The target was the CVNH domain protein from Ceratobasidium sp. AG-Ba.

Target sequence: MSFSRNSRNIHLEGDATLVAECERAGGRGFANSTLNLNTCLGNIDGSFKWGQTDYSLTALNVRLEGTVLKARLQRAESAAEFKESQVNLDDHIENHNGQLRYTP

Starting nanobody, numbered sequentially: EVQLVESGGGVVQPGGSLRLSCAASGSVKGIRRMAWYRQAPGKQRELVALISKGGTTKSADSVKGRFTISRVNAKDTVYLQMNSLRPEDTALYYCYMLTAEGDDFDVYWGQGTLVTVSS

Folding the sequences together gives this model.
Amino acid sequence: MSFSRNSRNIHLEGDATLVAECERAGGRGFANSTLNLNTCLGNIDGSFKWGQTDYSLTALNVRLEGTVLKARLQRAESAAEFKESQVNLDDHIENHNGQLRYTP
Amino acid sequence: EVQLVESGGGVVQPGGSLRLSCAASGSVKGIRRMAWYRQAPGKQRELVALISKGGTTKSADSVKGRFTISRVNAKDTVYLQMNSLRPEDTALYYCYMLTAEGDDFDVYWGQGTLVTVSS
Repeated sequence: MSFSRNSRNIHLEGDATLVAECERAGGRGFANSTLNLNTCLGNIDGSFKWGQTDYSLTALNVRLEGTVLKARLQRAESAAEFKESQVNLDDHIENHNGQLRYTP
Repeated sequence: EVQLVESGGGVVQPGGSLRLSCAASGSVKGIRRMAWYRQAPGKQRELVALISKGGTTKSADSVKGRFTISRVNAKDTVYLQMNSLRPEDTALYYCYMLTAEGDDFDVYWGQGTLVTVSS
């Protein structure tokens, strides 16, 4: 289940830490949870790629708008070229009993 | 005007070590990343290793465990320690620095230092 449907105060700390208050199973209130997106998102030639790592090391202007992560990502063949790119975190981030998790 | 000056390249036998260094010749503000790239004859320039302002590093898979990037925080100097060198590491090695202020960024390249690994 996409995390945004039962999470609140969704924001980014720094360039890579997803932070949210995530509802526990059975409606037992909310837990504070963080997920380091560098563990599950990379930059392949200027595009976000799930299952890769460390996108923020080659990114500029990283921000989260709603659930959509946006950044200027460095291109592989030209280190001076950056591509404006985005990825929806709801596509692969879930709330598992109050904990943010990457699901392949 | 900022210029990046590499040094430390040379000829070395397989299994040997070299240490590359790179320094900015002028005042550089807002350095976000420093890196080393390399270009072998007939190939495209590729990332070897990078280091962020905060000290986090990433290396290409082909050099992991063998090459280490580092920086001196008090100076705009970046190093590449290259160990267990192989003939396929032969390339022109370029220093790279990225500066950013708000939404603006600039990229600086060195002219390169040649590393030749041959028996």

All structures and binding outcomes were computational predictions, and none was measured.

## Variant 1

The binder's CDR3 received L to N at position 98 and D to S at position 103. L98 had packed against target L60 and F82, while D103's backbone hydrogen-bonded to target R72. Predicted binding went down, and no reliable pose emerged. Polar asparagine may have suited that hydrophobic patch poorly.

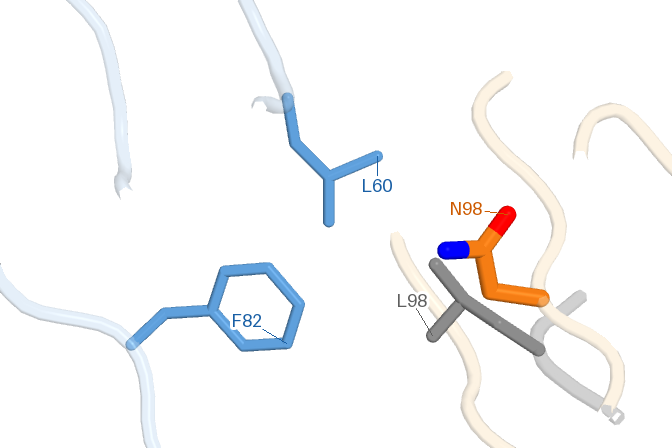
L to N at position 98 near target L60 and F82, with old side chains gray, new ones orange and target residues blue. Dashes in these pictures mark polar contacts in a single prediction; the discussion ignores those that don't recur across predictions.

## Variant 2

The substitutions were L to V at position 98 and F to Y at position 105. Both original residues touched target L60 and F82, and F105 also reached R72. Modelled binding improved, making this the incumbent. Those contacts persisted, and binder R32 gained packing against target L60, perhaps reflecting a closer fit.

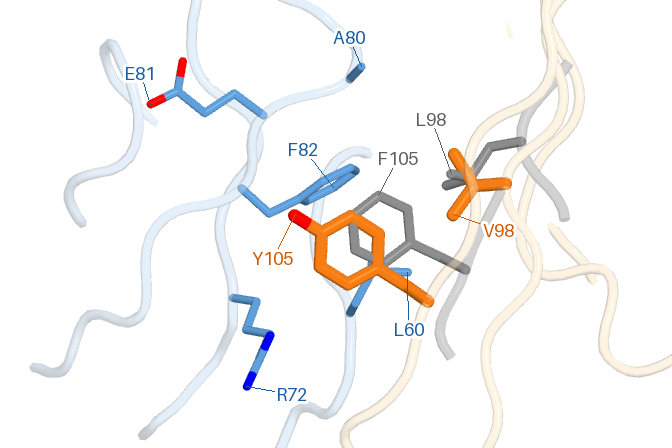
Substitutions at positions 98 and 105 beside target L60, R72 and F82.

## Variant 3

This variant combined T to L at position 56, Y to L at position 96 and G to D at position 102. T56 had contacted target L57, and G102 grazed target N61. Y96 hydrogen-bonded to target Q74 and the A79 backbone, and packed against A79. The computed consequence was a large loss, without a dependable pose. Removing the aromatic ring was one plausible cause.

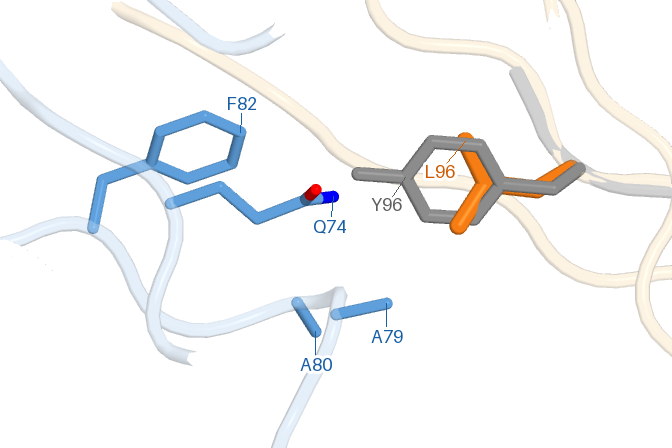
Y to L at position 96, overlaid on the incumbent's pose near target Q74 and A79.

## Variant 4

The binder received R to V at position 33, Y to W at position 96 and D to T at position 103. R33 had hydrogen-bonded to the target's L57 backbone and packed against T58. Y96 engaged target Q74 and A79, and D103 bonded to target N61 and R72. Affinity was expected to decrease sharply, and placement was uncertain. Tryptophan may have been too bulky.

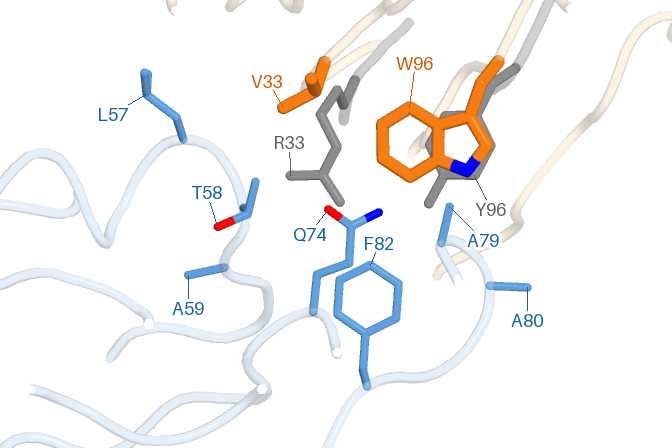
Substitutions at positions 33 and 96 near target L57, T58, Q74 and A79.

## Variant 5

The substitutions were R to H at position 33, G to Y at position 54 and K to I at position 58. R33 had engaged target L57 and T58, and G54 lacked stable contacts. K58 formed a salt bridge with target D54 and touched L57. Predicted binding went down. H33 kept the backbone bond but traded target T58 for F82, and Y54 only brushed target D15. I58 retained the packing but lost the salt bridge, a possible cost.

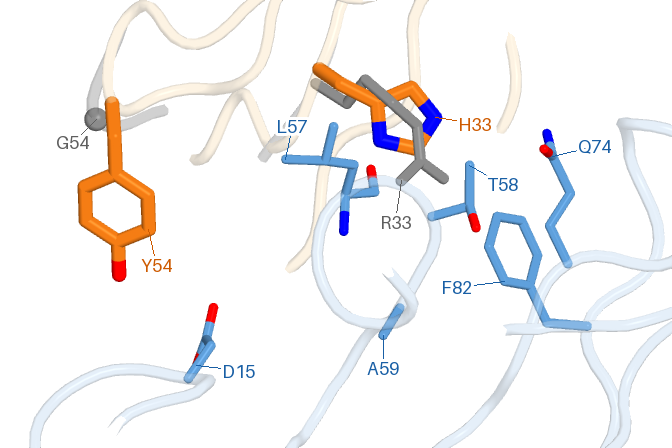
Substitutions at positions 33 and 54 near target D15, L57 and F82.

## Variant 6

This variant carried R to H at position 32, R to K at position 33 and Y to R at position 96. The original residues touched target L60, L57/T58 and Q74/A79, respectively. Modelled binding regressed far below the incumbent's, with no trustworthy pose. A charge against the target's small, nonpolar A79 may have been unfavorable.

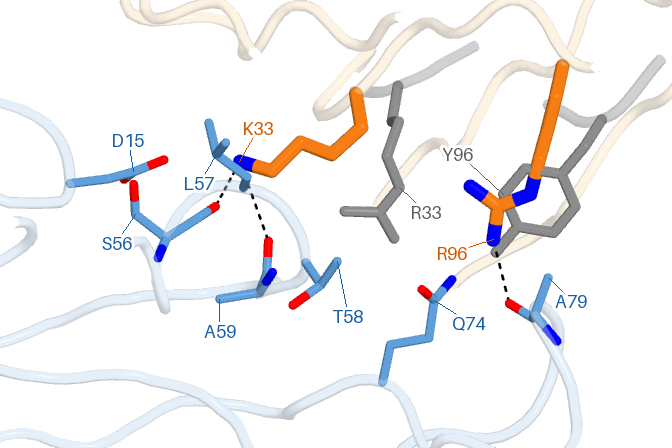
Substitutions at positions 33 and 96 near target L57, T58 and A79.

## Variant 7

R to L at position 32 accompanied Y to N at position 96, replacing residues that contacted target L60 and Q74/A79, respectively. A large loss was computed, and the pose was unresolved. Asparagine could hydrogen-bond but probably lacked the ring's packing surface.

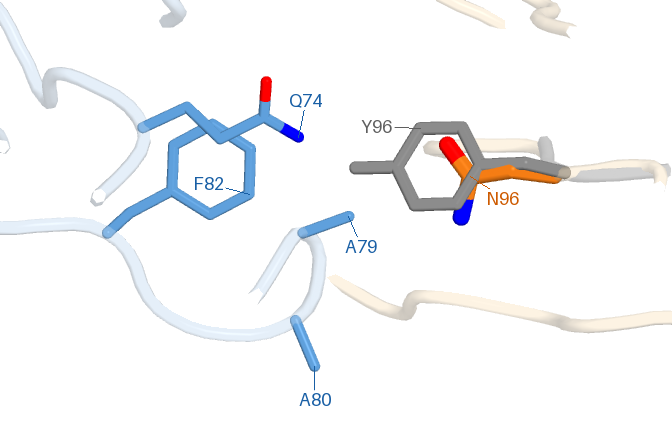
Y to N at position 96 beside target Q74 and A79.

## Variant 8

R to G at position 33 was paired with Y to W at position 96, altering the contacts with target L57/T58 and Q74/A79. Expected affinity decreased steeply, without a credible pose. Glycine may have left a gap, while tryptophan again risked crowding.

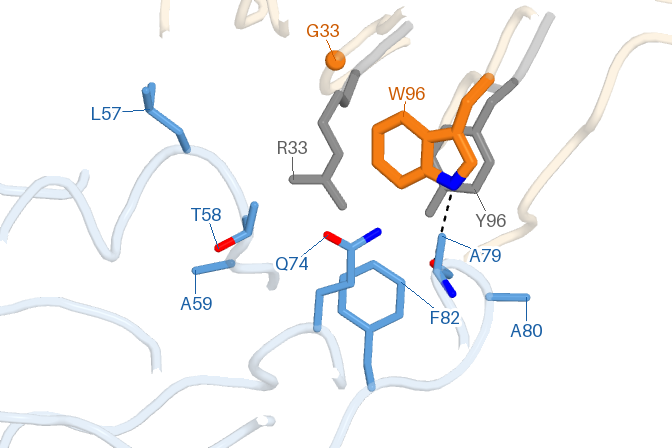
Substitutions at positions 33 and 96 near target T58, Q74 and A79.

## Variant 9

The substitutions were R to A at position 33, which faced target L57 and T58, and V to R at position 98, which faced target L60 and F82. Predicted binding dropped substantially, and no pose was convincing. Burying arginine in a hydrophobic patch was a likely penalty.

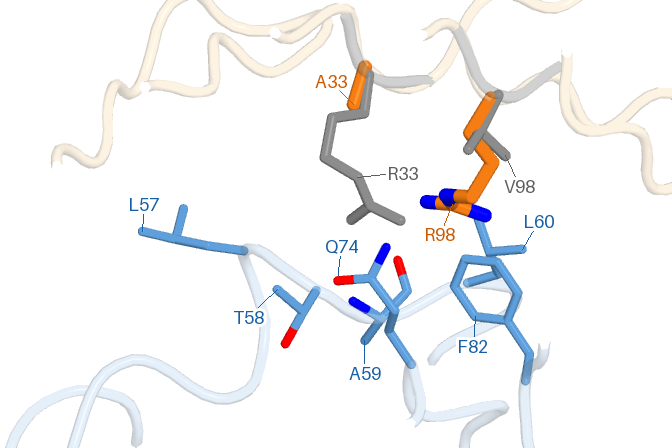
Substitutions at positions 33 and 98, overlaid on the incumbent's pose near target T58, L60 and F82.

## Variant 10

The binder received K to T at position 29, K to I at position 58 and E to Y at position 101. Only K58 had stable contacts, with target D54 and L57. The model indicated a major regression and no reliable placement. Salt-bridge loss may have contributed, but the contacts did not explain the severity.

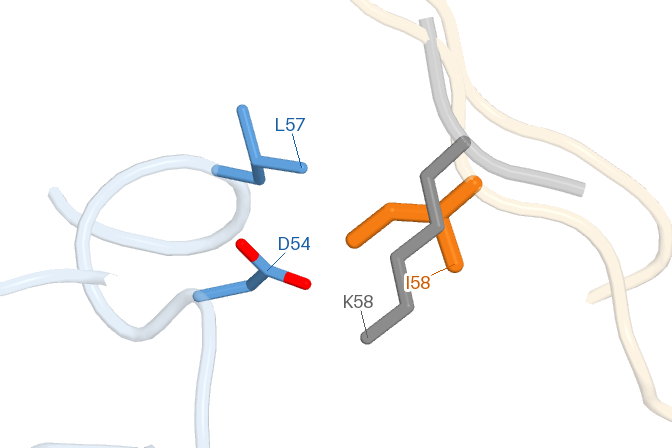
K to I at position 58 beside target D54 and L57.

## Variant 11

This variant combined R to I at position 33, S to N at position 52 and T to L at position 56. R33 had engaged target L57 and T58, S52 had no consistent partner, and T56 touched target L57. The computed consequence was a large gain, and all three were carried forward.

I33 packed against target T58 and F82. N52 hydrogen-bonded to the target's S56 and L57 backbone and, like L56, packed against L57. Binder A100 reached target L60, while binder Y37 lost its bond to target Q74. Asparagine plausibly took over the backbone bonding, freeing position 33 for hydrophobic packing.

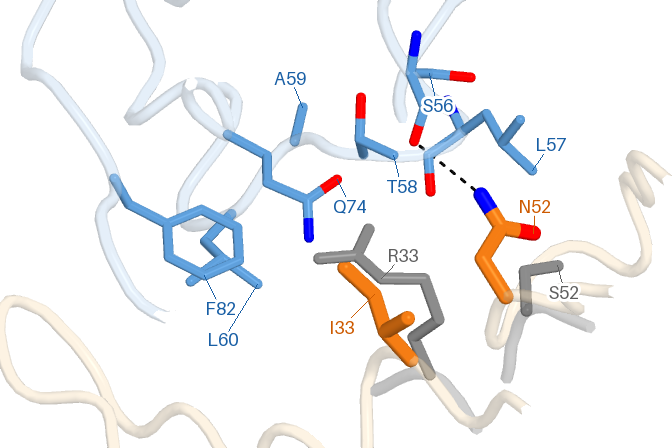
Substitutions at positions 33 and 52 near target S56, L57, T58 and F82.

## Variant 12

The substitutions were D to Q at position 103, which bonded to target N61 and R72, and V to M at position 107, which touched target A80. Affinity was expected to decrease. M107 kept its contact, but Q103 merely skimmed its partners. Binder Y96 and Y105 lost hydrogen bonds to target Q74 and the F82 backbone, respectively, and A100 left target L60, suggesting that CDR3 had shifted.

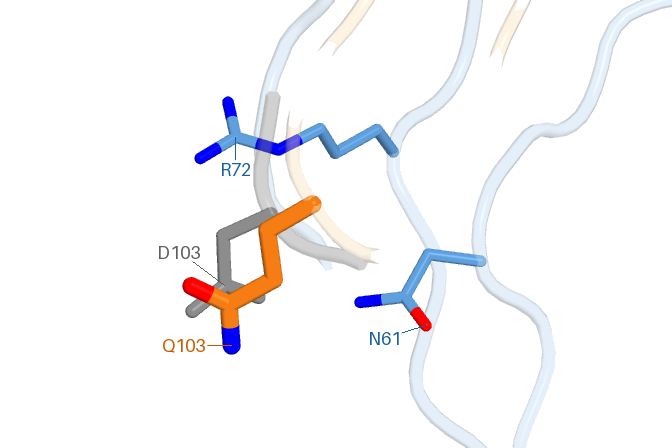
D to Q at position 103 beside target N61 and R72.

## Variant 13

R to I at position 32 accompanied V to I at position 98. R32 had formed a salt bridge with target D15 and touched L60, while V98 contacted target L60 and F82. Predicted binding fell sharply, leaving the pose uncertain. Losing arginine's charge and reach may have mattered, although it was not tested alone.

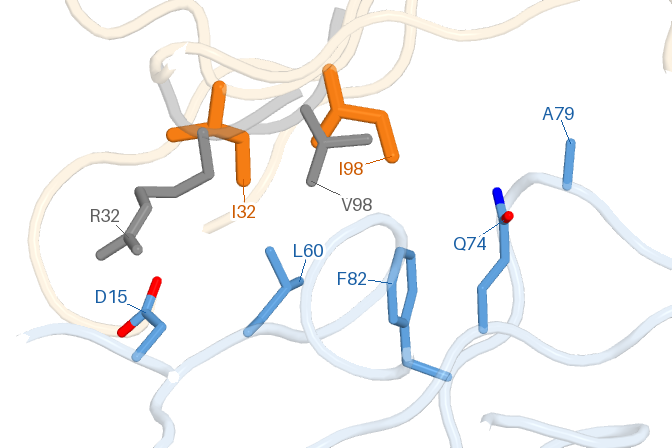
Substitutions at positions 32 and 98 near target D15, L60 and F82.

## Variant 14

The binder received L to D at position 56, V to P at position 98 and D to Q at position 104. L56 had packed against target L57, V98 against target L60 and F82, and D104 grazed target R72. Modelled binding regressed severely, without a dependable pose. Aspartate probably suited the target's leucine poorly, and proline may have distorted the backbone.

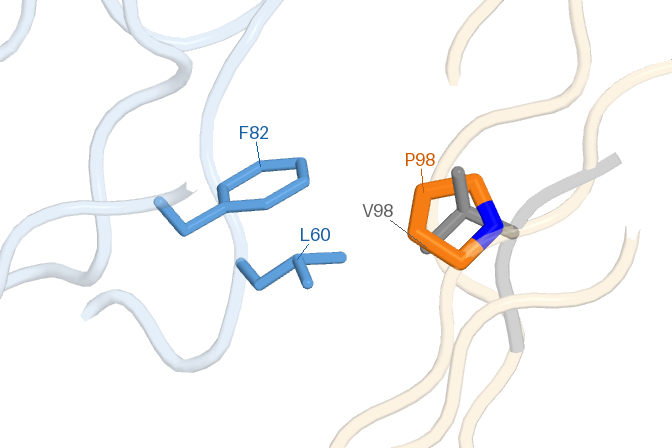
V to P at position 98 beside target L60 and F82.

## Variant 15

The substitutions were R to L at position 32, L to I at position 56 and V to R at position 98. The original residues contacted target D15/L60, L57 and L60/F82, respectively. A large loss was computed, with no credible placement. Charge at the hydrophobic patch was again a plausible cause.

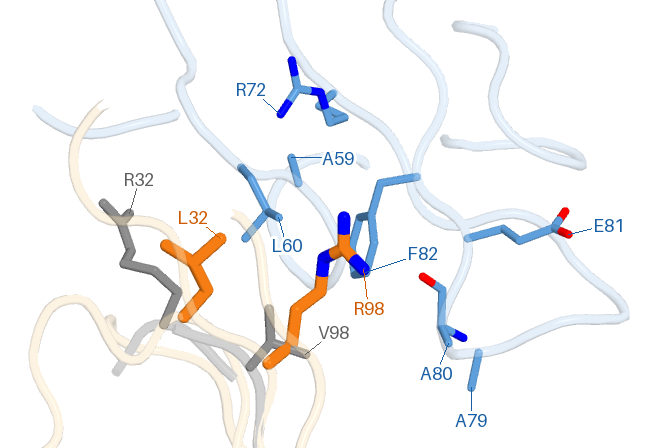
Substitutions at positions 32 and 98, overlaid on the incumbent's pose near target L60 and F82.

## Variant 16

This variant carried R to K at position 32, N to S at position 52 and Y to F at position 105. R32 had engaged target D15 and L60, and N52 the target's S56/L57 backbone. Y105 packed against target L60, R72 and F82 and bonded to F82's backbone. Expected affinity decreased. All three positions kept their packing but lost their polar interactions, a likely explanation, and binder A100 left target L60.

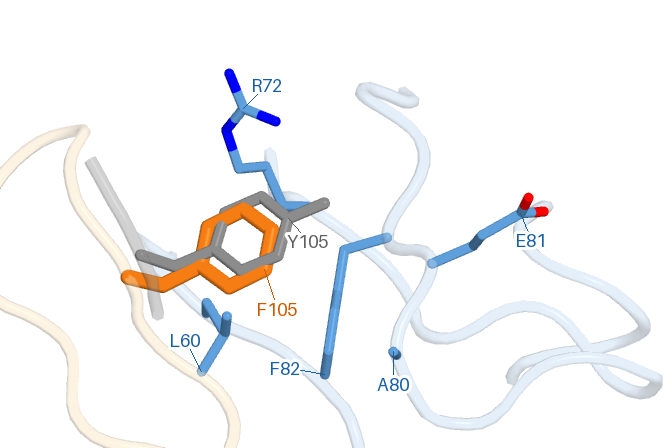
Y to F at position 105 beside target L60, R72 and F82.

## Variant 17

T to W at position 57 was paired with Y to F at position 96. Binder T57 had grazed target L57, while Y96 bonded to target Q74 and A79. Predicted binding went up, giving a new incumbent. W57 remained peripheral, and binder L56 gained contact with target D54. F96 lost the hydrogen bonds but still packed against target A79, suggesting that the ring mattered more than the hydroxyl.

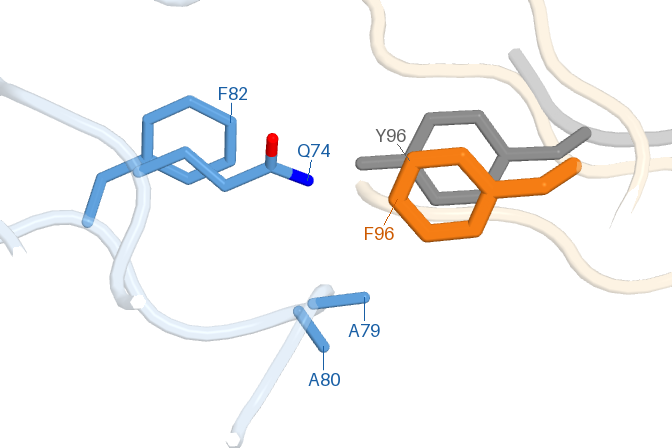
Y to F at position 96 near target Q74, A79 and A80.

## Variant 18

The substitutions were G to N at position 30, L to M at position 56 and D to E at position 104. Only L56 had stable contacts, with target D54 and L57. Modelled binding improved on the incumbent, and all three were retained. M56 kept those contacts, N30 and E104 made no lasting ones, and binder Y37 regained its bond to target Q74. The contacts did not identify which substitution helped.

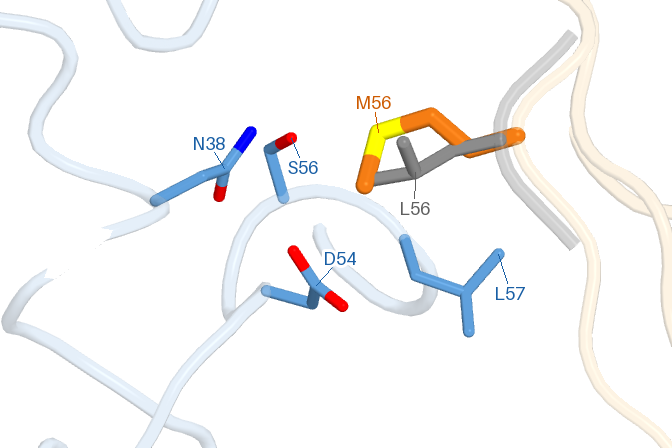
L to M at position 56 beside target D54 and L57.

## Interface requirements

Variant 18 was the best design, with a confidently modelled interface and far stronger predicted binding than the start.

Final sequence: EVQLVESGGGVVQPGGSLRLSCAASGSVKNIRIMAWYRQAPGKQRELVALINKGGMWKSADSVKGRFTISRVNAKDTVYLQMNSLRPEDTALYYCFMVTAEGDEYDVYWGQGTLVTVSS

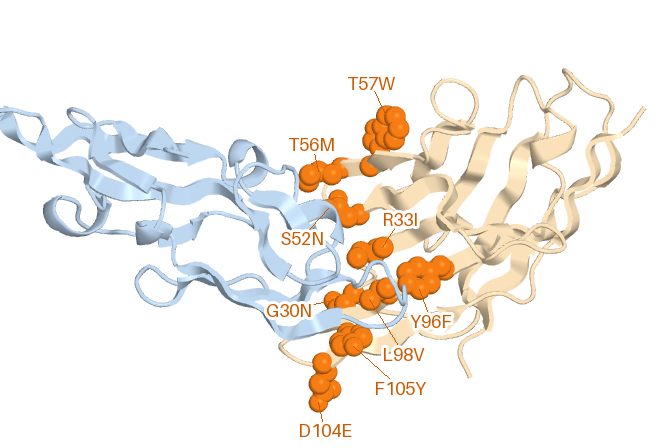
The final complex, with the target pale blue, the binder pale orange and substituted side chains as orange spheres.

The predictions favored hydrophobic coverage of the target's T58, L60 and F82 by binder I33, V98 and Y105, with R32 and A100 alongside L60. At target L57, they favored nonpolar packing from binder L50 and M56, plus backbone hydrogen bonding from N52. Target A79 and A80 suited a single aromatic ring at binder position 96, flanked by Y37, V107 and W109. Binder D103 and the Y105 hydroxyl appeared worth keeping for their polar contacts.

The predictions disfavored variants with polar, charged or proline residues at binder position 98, nonaromatic residues or tryptophan at 96, or aspartate at 56. Variants replacing binder R32 or K58 also fared worse, although neither residue formed a salt bridge in the final model. Because every variant combined substitutions, these preferences remained inferences.